Replacements in a minibinder against a Pedobacter glycosyltransferase domain

The starting design was a 64-residue minibinder with three helices and an acidic, serine-rich N-terminal tail. Its target was a glycosyltransferase 2-like prokaryotic type domain-containing protein from Pedobacter. All structures and binding outcomes were computed, and none was measured experimentally.

Target sequence: MDKLLISVLTLVSGREKAFRNFVEGLKQSTTPPHEVIVVFMNQEPCAIEVLPFQVKTIRLNHTGTLPLASARNRAAKEASGDLLIFLDVDCIADANLIANYASAKQSESLLVGQVRYLQNNADEHPQFLKQLIALSRPDPIRAGVNPLPYELFWSLNFACSKSIFNSIGGFDEDFIGYGGEDTDFAFKARAVQIPLKTIDALAFHQHHPSYSPPLNHFRDIISNAECFYQKWKIWPMEGWINKFEEMGLVIRKPDKIEVLRLPKPLQIEQAVKD

Starting design: QDDDSSSFMSRDDLADRVAEKVREHLKENGGDKDVIAEIVREFFPGYSDQFLETILRVVKRKLE

Here is the predicted structure of the unmutated complex.
């Protein structure tokens, strides 16, 4: 039997404990990866223990923002596998995630796995990695949705062959920082008629504090929303942009979003959701 | 600062924002499930019917 070469690709900025849990999950895989590609964004690589699979580390620096689109493209470029599995550092792979993606590779599709969300402090439980289902809840939007609409594609847990990734043209690096790059990738896949298929490739997303609305990425979101609109003539991220407007930070025009003022540090602090 | 890119992977805020808008409308104007569908469609101009149907289902669940 010919061995399918599988590359697992992840991006890291901070989150050292999450990265260690991510690695521990991969060590439990019933089908080990050929390699793991780790892109460290705006930081030095973490020390990595000796593992039963090859690990390649890449440093990618960008002042002021996280270079999400270019980091994913760089990981894909450096990957030697036939199947690329993109898995966020906060996502702990179920033992069968890689095997289930491998079984679906023949479909020549953009493959989207399942994500469950771990509760706060889940990694403090004894034998945490054996209790991931019990410590998690289903995705409030995507659970039970099949087929998944392209607008609901997220970059947390997905896979495609390297040839499919290249046919899509990778991530559009005109999306700088946070917001819209994953939806743009899915729309590009649709534009070149690559099917989107939901696969039982399960991952568990680790809890961490966040911003709601994401005022900490306000400039990126506005800039990327306009970039997306220029390409697709559809406004992305409507929930966040509507909230920004309600807060008096922006005003909508037919073909742009005018910034009235930046969020103040106190507003950003008050948006933290634990 | 502990915030990072991983906090951006949840789509829960999307459905919550739409549900909040629907609750506000229903409080002020009343209505039924047809009004909910209309609000969802107006919130997402240009989006596919498959997406709108999915979001509508989620929004209705959050309103219960």
């Amino acid at each position: 039997m010919d061995k399918l070469l599988i590359s697992v690709l992840t991006l890291v900025s901070g989150r050292e404990k999450a990265f260690r849990n991510f690695v521990e999950g991969l060590k439990q895989s019933t089908t080990p990866p050929h390699e793991v590609i780790v892109v460290f964004m705006n930081q030095e690589p973490c020390a990595i223990e000796v593992l039963p699979f090859q690990v390649k580390t890449i440093r990618l620096n960008h002042t002021g923002t996280l270079p999400l689109a270019s980091a994913r493209n760089r990981a894909a470029k450096e990957a030697s596998g036939d199947l690329l599995i993109f898995l966020d550092v906060d996502c702990i792979a179920d033992a069968n995630l890689i095997a289930n993606y491998a079984s679906a590779k023949q479909s020549e599709s953009l493959l989207v796995g399942q994500v469950r969300y771990l509760q706060n402090n889940a990694d403090e439980h004894p034998q945490f990695l054996k209790q991931l289902i019990a410590l998690s809840r289903p995705d409030p939007i995507r659970a039970g949705v099949n087929p998944l609409p392209y607008e609901l594609f997220w970059s947390l847990n997905f896979a495609c062959s390297k040839s499919i990734f290249n046919s899509i043209g990778g991530f559009d690096e005109d999306f700088i920082g946070y917001g819209g790059e994953d939806t743009d990738f899915a729309f590009k896949a649709r534009a070149v008629q690559i099917p989107l298929k939901t696969i039982d490739a399960l991952a568990f997303h680790q809890h961490h504090p966040s911003y709601s609305p994401p005022l900490n990425h306000f400039r990126d979101i506005i800039s990327n929303a306009e970039c997306f609109y220029q390409k697709w003539k559809i406004w992305p991220m409507e929930g966040w942009i509507n909230k920004f407007e309600e807060m008096g930070l922006v005003i909508r025009k037919p073909d742009k979003i005018e910034v009235l003022r930046l969020p103040k540090p106190l507003q950003i602090e008050q948006a933290v959701k634990d | 600062q502990d915030d990072d890119s991983s906090s951006f992977m949840s789509r829960d805020d999307l459905a919550d924002r739409v549900a909040e808008k629907v609750r506000e409308h229903l409080k002020e104007n009343g209505g039924d499930k047809d009004v909910i569908a209309e609000i969802v469609r107006e919130f997402f101009p240009g989006y596919s019917d498959q997406f709108l149907e999915t979001i509508l289902r989620v929004v209705k669940r959050k309103l219960e």

Binder helix 1 lay against target P140, G239, K243 and E246, while helix 3 covered target I141, V145, P149 and L152. In the loop before helix 3, binder Y47 and S48 met target E151, and the tail reached target Y211 and N216. Each trial altered the best design so far, called the template. Below, residues belong to the binder unless marked as the target's.

1. Of the template and the L14→F, R17→L variant, neither was predicted to be the clearly better binder. In helix 1, F14 gained contact with target E238. L17 rested against target N242, ending the arginine's close approach to the like-charged target K243. However, D12 lost target P140 and Y47 lost target E151, so gains and losses may have cancelled.

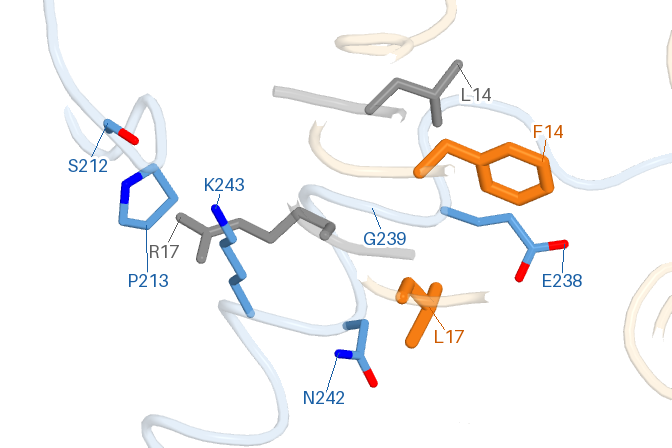
R17→L and L14→F near target E238, G239, N242 and K243, with old side chains gray, new ones orange and target residues blue. These views use one predicted model apiece and draw its polar contacts as dashes; some don't hold up in repeat predictions, and the text doesn't count them.

2. The binder was altered by F8→L, V40→I and T54→V, and its predicted grip tightened. F8 in helix 1 had found no stable partner, whereas L8 nestled against target I141, R142 and W154. In helix 3, V54 kept the threonine's contacts with target V145 and L152 and added P149, plausibly because a methyl suits that nonpolar patch better than a hydroxyl. Position 40 stayed off the interface. This variant became the template.

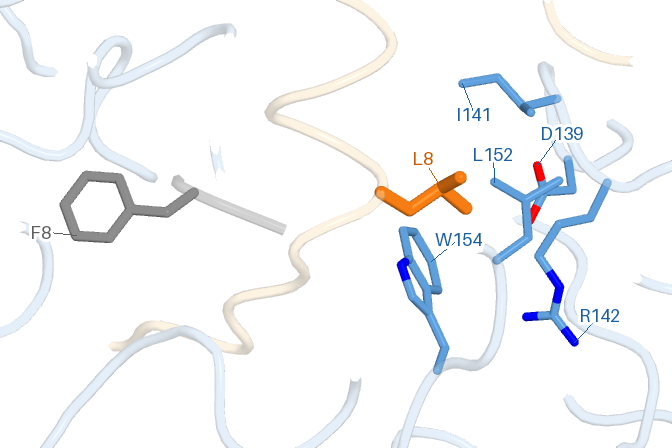
F8→L near target I141, R142 and W154, with the old binder laid onto the new pose.

3. Relative to the template, D13→F, F44→L and G46→F made the predicted interaction far weaker. The original residues had only grazed the target: D13 at S212 and W240, F44 at E238, and G46 at I234. The variant could not be placed reliably, so no new contacts explained the loss. The loop before helix 3 may have needed glycine's backbone freedom.

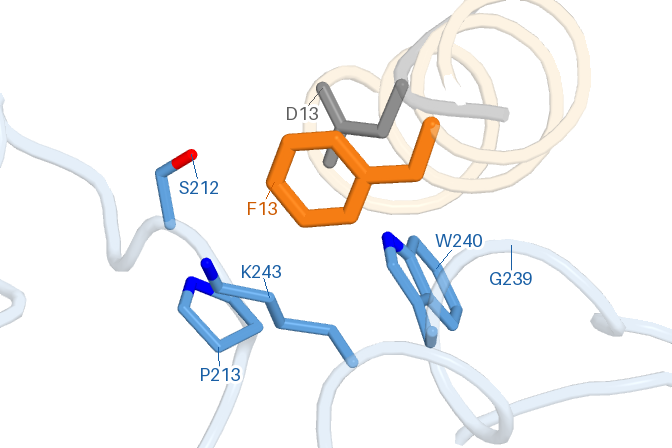
D13→F near target S212, G239, W240 and K243.

4. Between the template and the D3→G, V54→L variant, the template was by far the better predicted binder. G3 traded a hydrogen bond with target N216 for a backbone bond to target Y178. L54 retained only target L152, the binder shifted, and V58 and R61 lost target I141 and P140. The longer leucine may have pried helix 3 away, though the tail changed too.

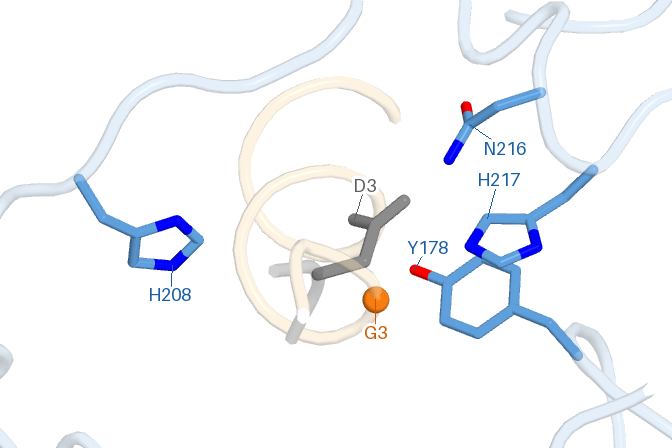
D3→G near target Y178, H208, N216 and H217.

5. The binder received D4→S, S5→G, R11→L and L14→A, which tightened its modelled grip. D4 had sat near the like-charged target D90, while S4 hydrogen-bonded to target R72 and D88. In helix 1, L11 settled against target I141, a natural partner for an aliphatic side chain. G5 and A14 made only glancing contacts. Charge relief and nonpolar packing could both have helped, and all four replacements entered the template.

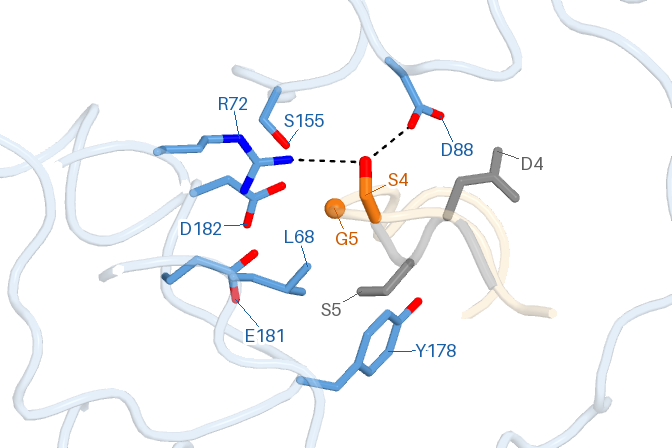
D4→S and S5→G near target R72, D88, Y178 and D182.

6. Compared with the template, Q1→L, D2→V, S10→M and G46→F weakened the predicted interaction. L1 found target L11, M41 and L68, and F46 leaned on target I234. But V2 lost the aspartate's hydrogen bonds to target N216 and H217, and M10 lost the serine's bonds to the target backbone at M237, G239 and W240. The added nonpolar contact apparently did not compensate.

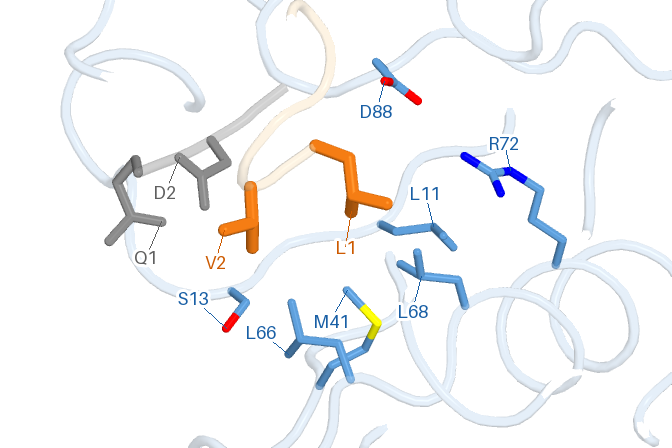
Q1→L and D2→V near target L11, S13, M41 and L68, with the old binder laid onto the new pose.

7. Neither the template nor the L8→R, S10→Y, R17→T, Y47→M variant was the clearly better predicted binder. R8 left target P140 and I141 but hydrogen-bonded to target Y117. Y10 and M47 preserved their predecessors' packing without the hydrogen bonds to the target backbone, and T17 gave up a salt bridge to target E246. Those polar contacts therefore looked replaceable, at least in this combination.

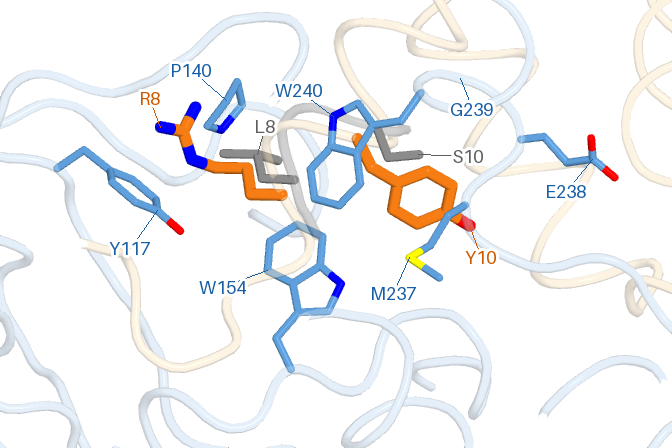
S10→Y and L8→R near target Y117, W154, M237 and W240.

8. The binder was changed by M9→F, A14→V, Q50→A and V54→T, and its computed grip loosened. In helix 1, F9 moved from target W240 to M237, and V14 pressed on target G239, which D13 lost. In helix 3, A50 and T54 both gave up packing against target P149. Uncovering that proline was a plausible cost, consistent with trial 2 but not isolated.

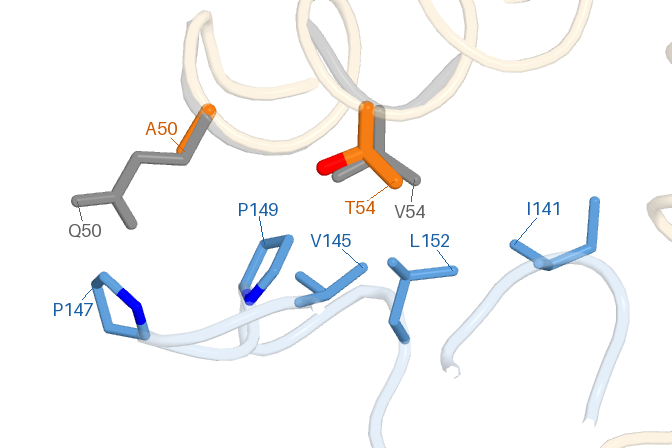
V54→T and Q50→A near target V145, P149 and L152.

9. Relative to the template, R17→E and R57→Y made the modelled interaction much weaker. Y57 in helix 3 gained target V145, P149 and a hydrogen bond to the P147 backbone, but the binder shifted and L8 lost target Y117 and I141. E17 had no lasting partner. Since threonine had been tolerated there, repulsion from target E246 or crowding by Y57 seemed likelier causes than the missing salt bridge alone.

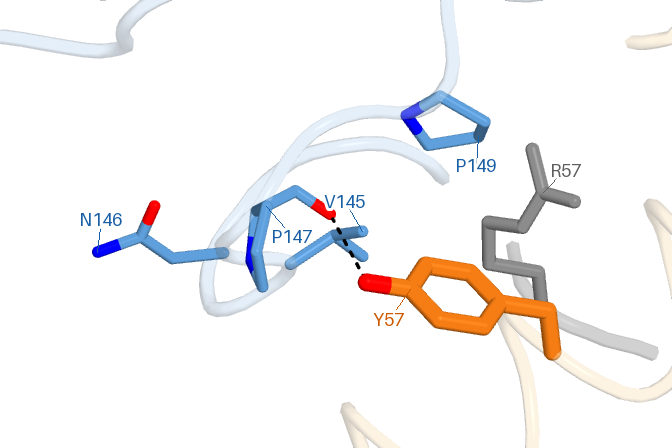
R57→Y near target V145, P147 and P149, with the old binder laid onto the new pose.

10. Of the template and the M9→V, S48→K, V58→Y variant, the template was predicted to bind far better. M9 had rested on target W240, S48 had hydrogen-bonded to target E151 through both side chain and backbone, and V58 had met target I141. The variant gave no trustworthy placement, leaving the cause open. Lysine may not reproduce serine's short-range bonding, and tyrosine may be too large beside the isoleucine.

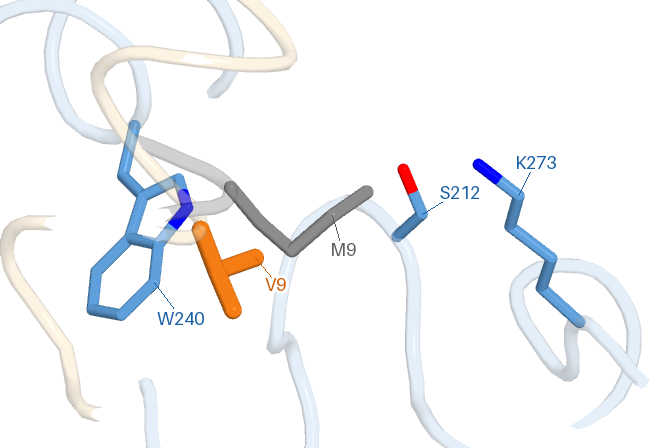
M9→V near target S212, W240 and K273.

11. The binder took D2→S, S4→N, R17→N and F43→Y, and its predicted grip stayed about as it was. S2 lost the hydrogen bonds to target N216 and H217, and N4 kept one to target D88 but not R72. N17 dropped the salt bridge to target E246, while the hydroxyl-bearing Y43 in helix 2 bonded to target N242. A neutral residue at 17 was again tolerated.

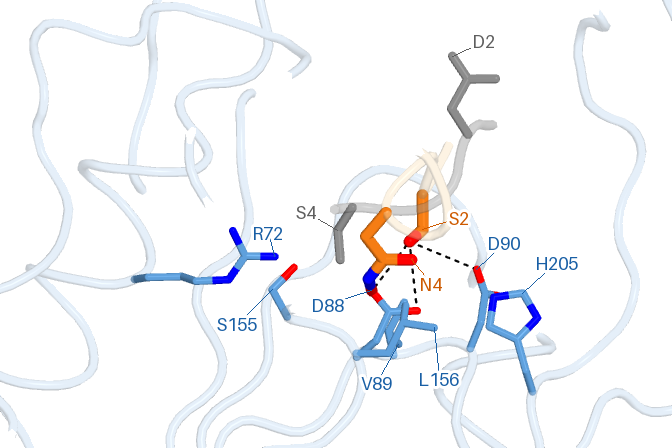
S4→N and D2→S near target R72, D88 and D90.

12. Against the template, D2→V, S4→E, G5→K and S6→L made the predicted interaction neither clearly stronger nor weaker. The tail rearranged, with V2 lying against target P209, Y211 and V272, and E4 taking over the bond to target N216. K5 and L6 merely brushed target Y178. Such different chemistry at little cost suggested an adaptable tail.

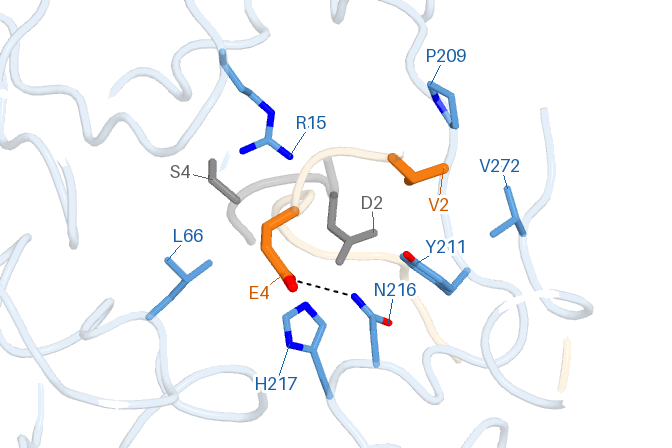
S4→E and D2→V near target P209, Y211, N216 and H217, with the old binder laid onto the new pose.

13. Of the template and the M9→E, D12→L variant, the variant was the better predicted binder. D12 had only skimmed target I141, whereas L12 covered both P140 and I141, joining L8 and L11 on one side of helix 1. E9 surrendered the methionine's packing against target W240. The leucine was the likelier source of the gain, though it was not tested alone. Both replacements were carried into the template.

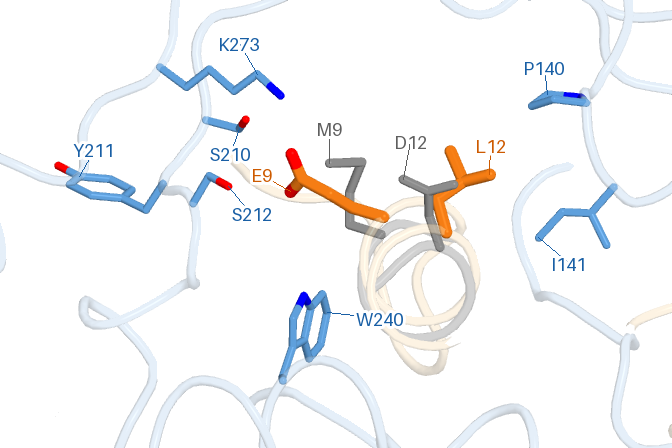
M9→E and D12→L near target P140, I141, Y211 and W240.

14. The binder was altered by Q1→Y, G46→W and R61→W, loosening its expected grip. Y1 made broad contact around target L11, R15 and L66, and W46 touched target I234. However, W61 in helix 3 lost the arginine's hydrogen bond to the target P140 backbone, and F43 came away from target E238 and N242. Gains at the tail seemingly could not offset disturbance of the main interface.

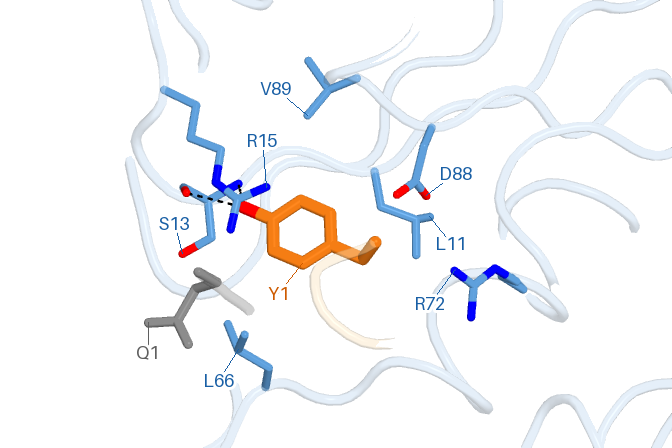
Q1→Y near target L11, S13, R15 and D88, with the old binder laid onto the new pose.

15. Relative to the template, D2→P, S10→G and N29→R left the computed interaction about equally strong. P2 lay along target P209 to Y211, and R29 in helix 1 stayed clear of the target. G10 lost the serine's hydrogen bonds to target G239 and W240, and D13 slipped from target G239 and K243. New tail contacts may have balanced these losses.

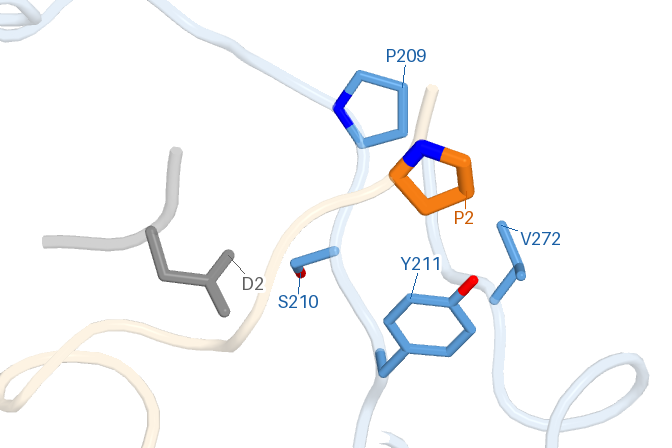
D2→P near target P209, S210, Y211 and V272, with the old binder laid onto the new pose.

16. Between the template and the Q1→S, N29→R, Q50→E variant, the prediction favored neither. S1 and R29 had no steady target partners. E50 kept the packing against target P149 but, lacking glutamine's amide donor, lost the bond to the target P147 backbone. That bond appeared dispensable.

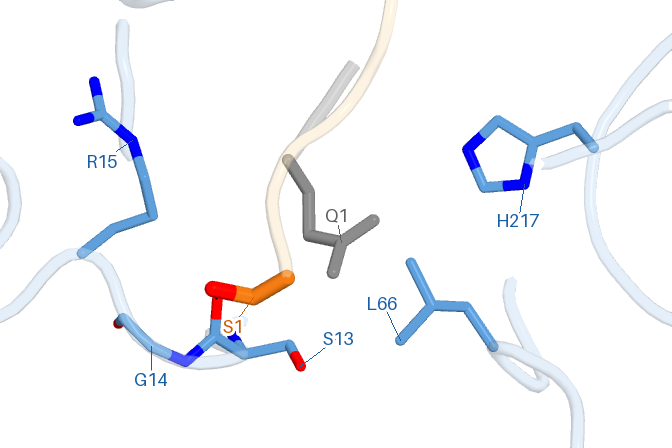
Q1→S near target S13, G14 and R15.

17. The binder received G5→S, L8→F, L11→R and Y47→L, and its modelled grip loosened greatly. The pose shifted: F8 moved among target F187, F228 and W235, R11 formed a salt bridge with target E238, and S5 met target W240. L47 lost the tyrosine's bond to the target W235 backbone. Positions 8 and 11 had left target I141 and L12 had left target P140, and dismantling that cluster probably outweighed the new contacts.

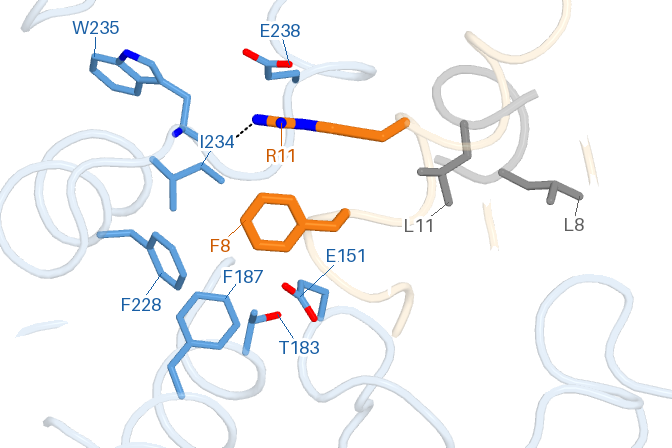
L8→F and L11→R near target F187, F228, W235 and E238, with the old binder laid onto the new pose.

The best design overall came from trial 13. It carried D4→S, S5→G, F8→L, M9→E, R11→L, D12→L, L14→A, V40→I and T54→V, had a confidently modelled interface, and was predicted to bind far better than the start.

Final design: QDDSGSSLESLLDAADRVAEKVREHLKENGGDKDVIAEIIREFFPGYSDQFLEVILRVVKRKLE

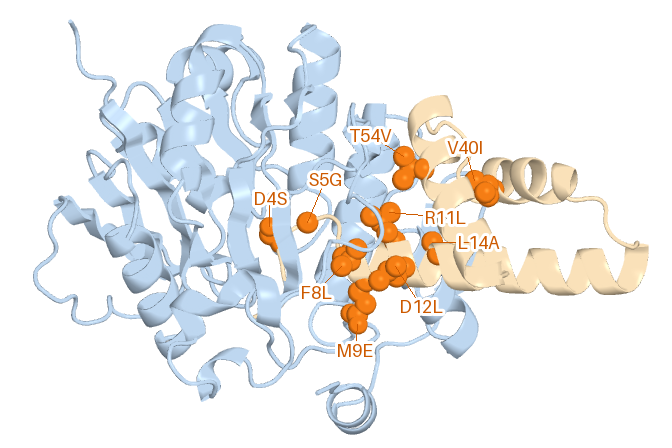
The whole final complex, with the target pale blue, the binder pale orange and side chains that differ from the start shown as orange spheres.

Although replacements were always tested in groups, the predictions favored aliphatic cover of the target's nonpolar surface: leucines at binder 8, 11 and 12 around target P140 and I141, and compact valines at 54 and 58 against target V145, L152 and I141. F51 and a side chain longer than alanine at 50 covered target P149. Y47 and S48 held target E151, F43 and F44 met target E238, and R61 bonded to the target P140 backbone.

The tail and position 10 accepted varied chemistry, and position 17 accepted arginine or neutral residues. The predictions disfavored variants with aromatics replacing G46, larger residues at 54, 57 or 58, lysine at 48, or an acid at 17 facing target E246. Extra contacts did not pay when they came with a shift of the helices away from target P140 and I141.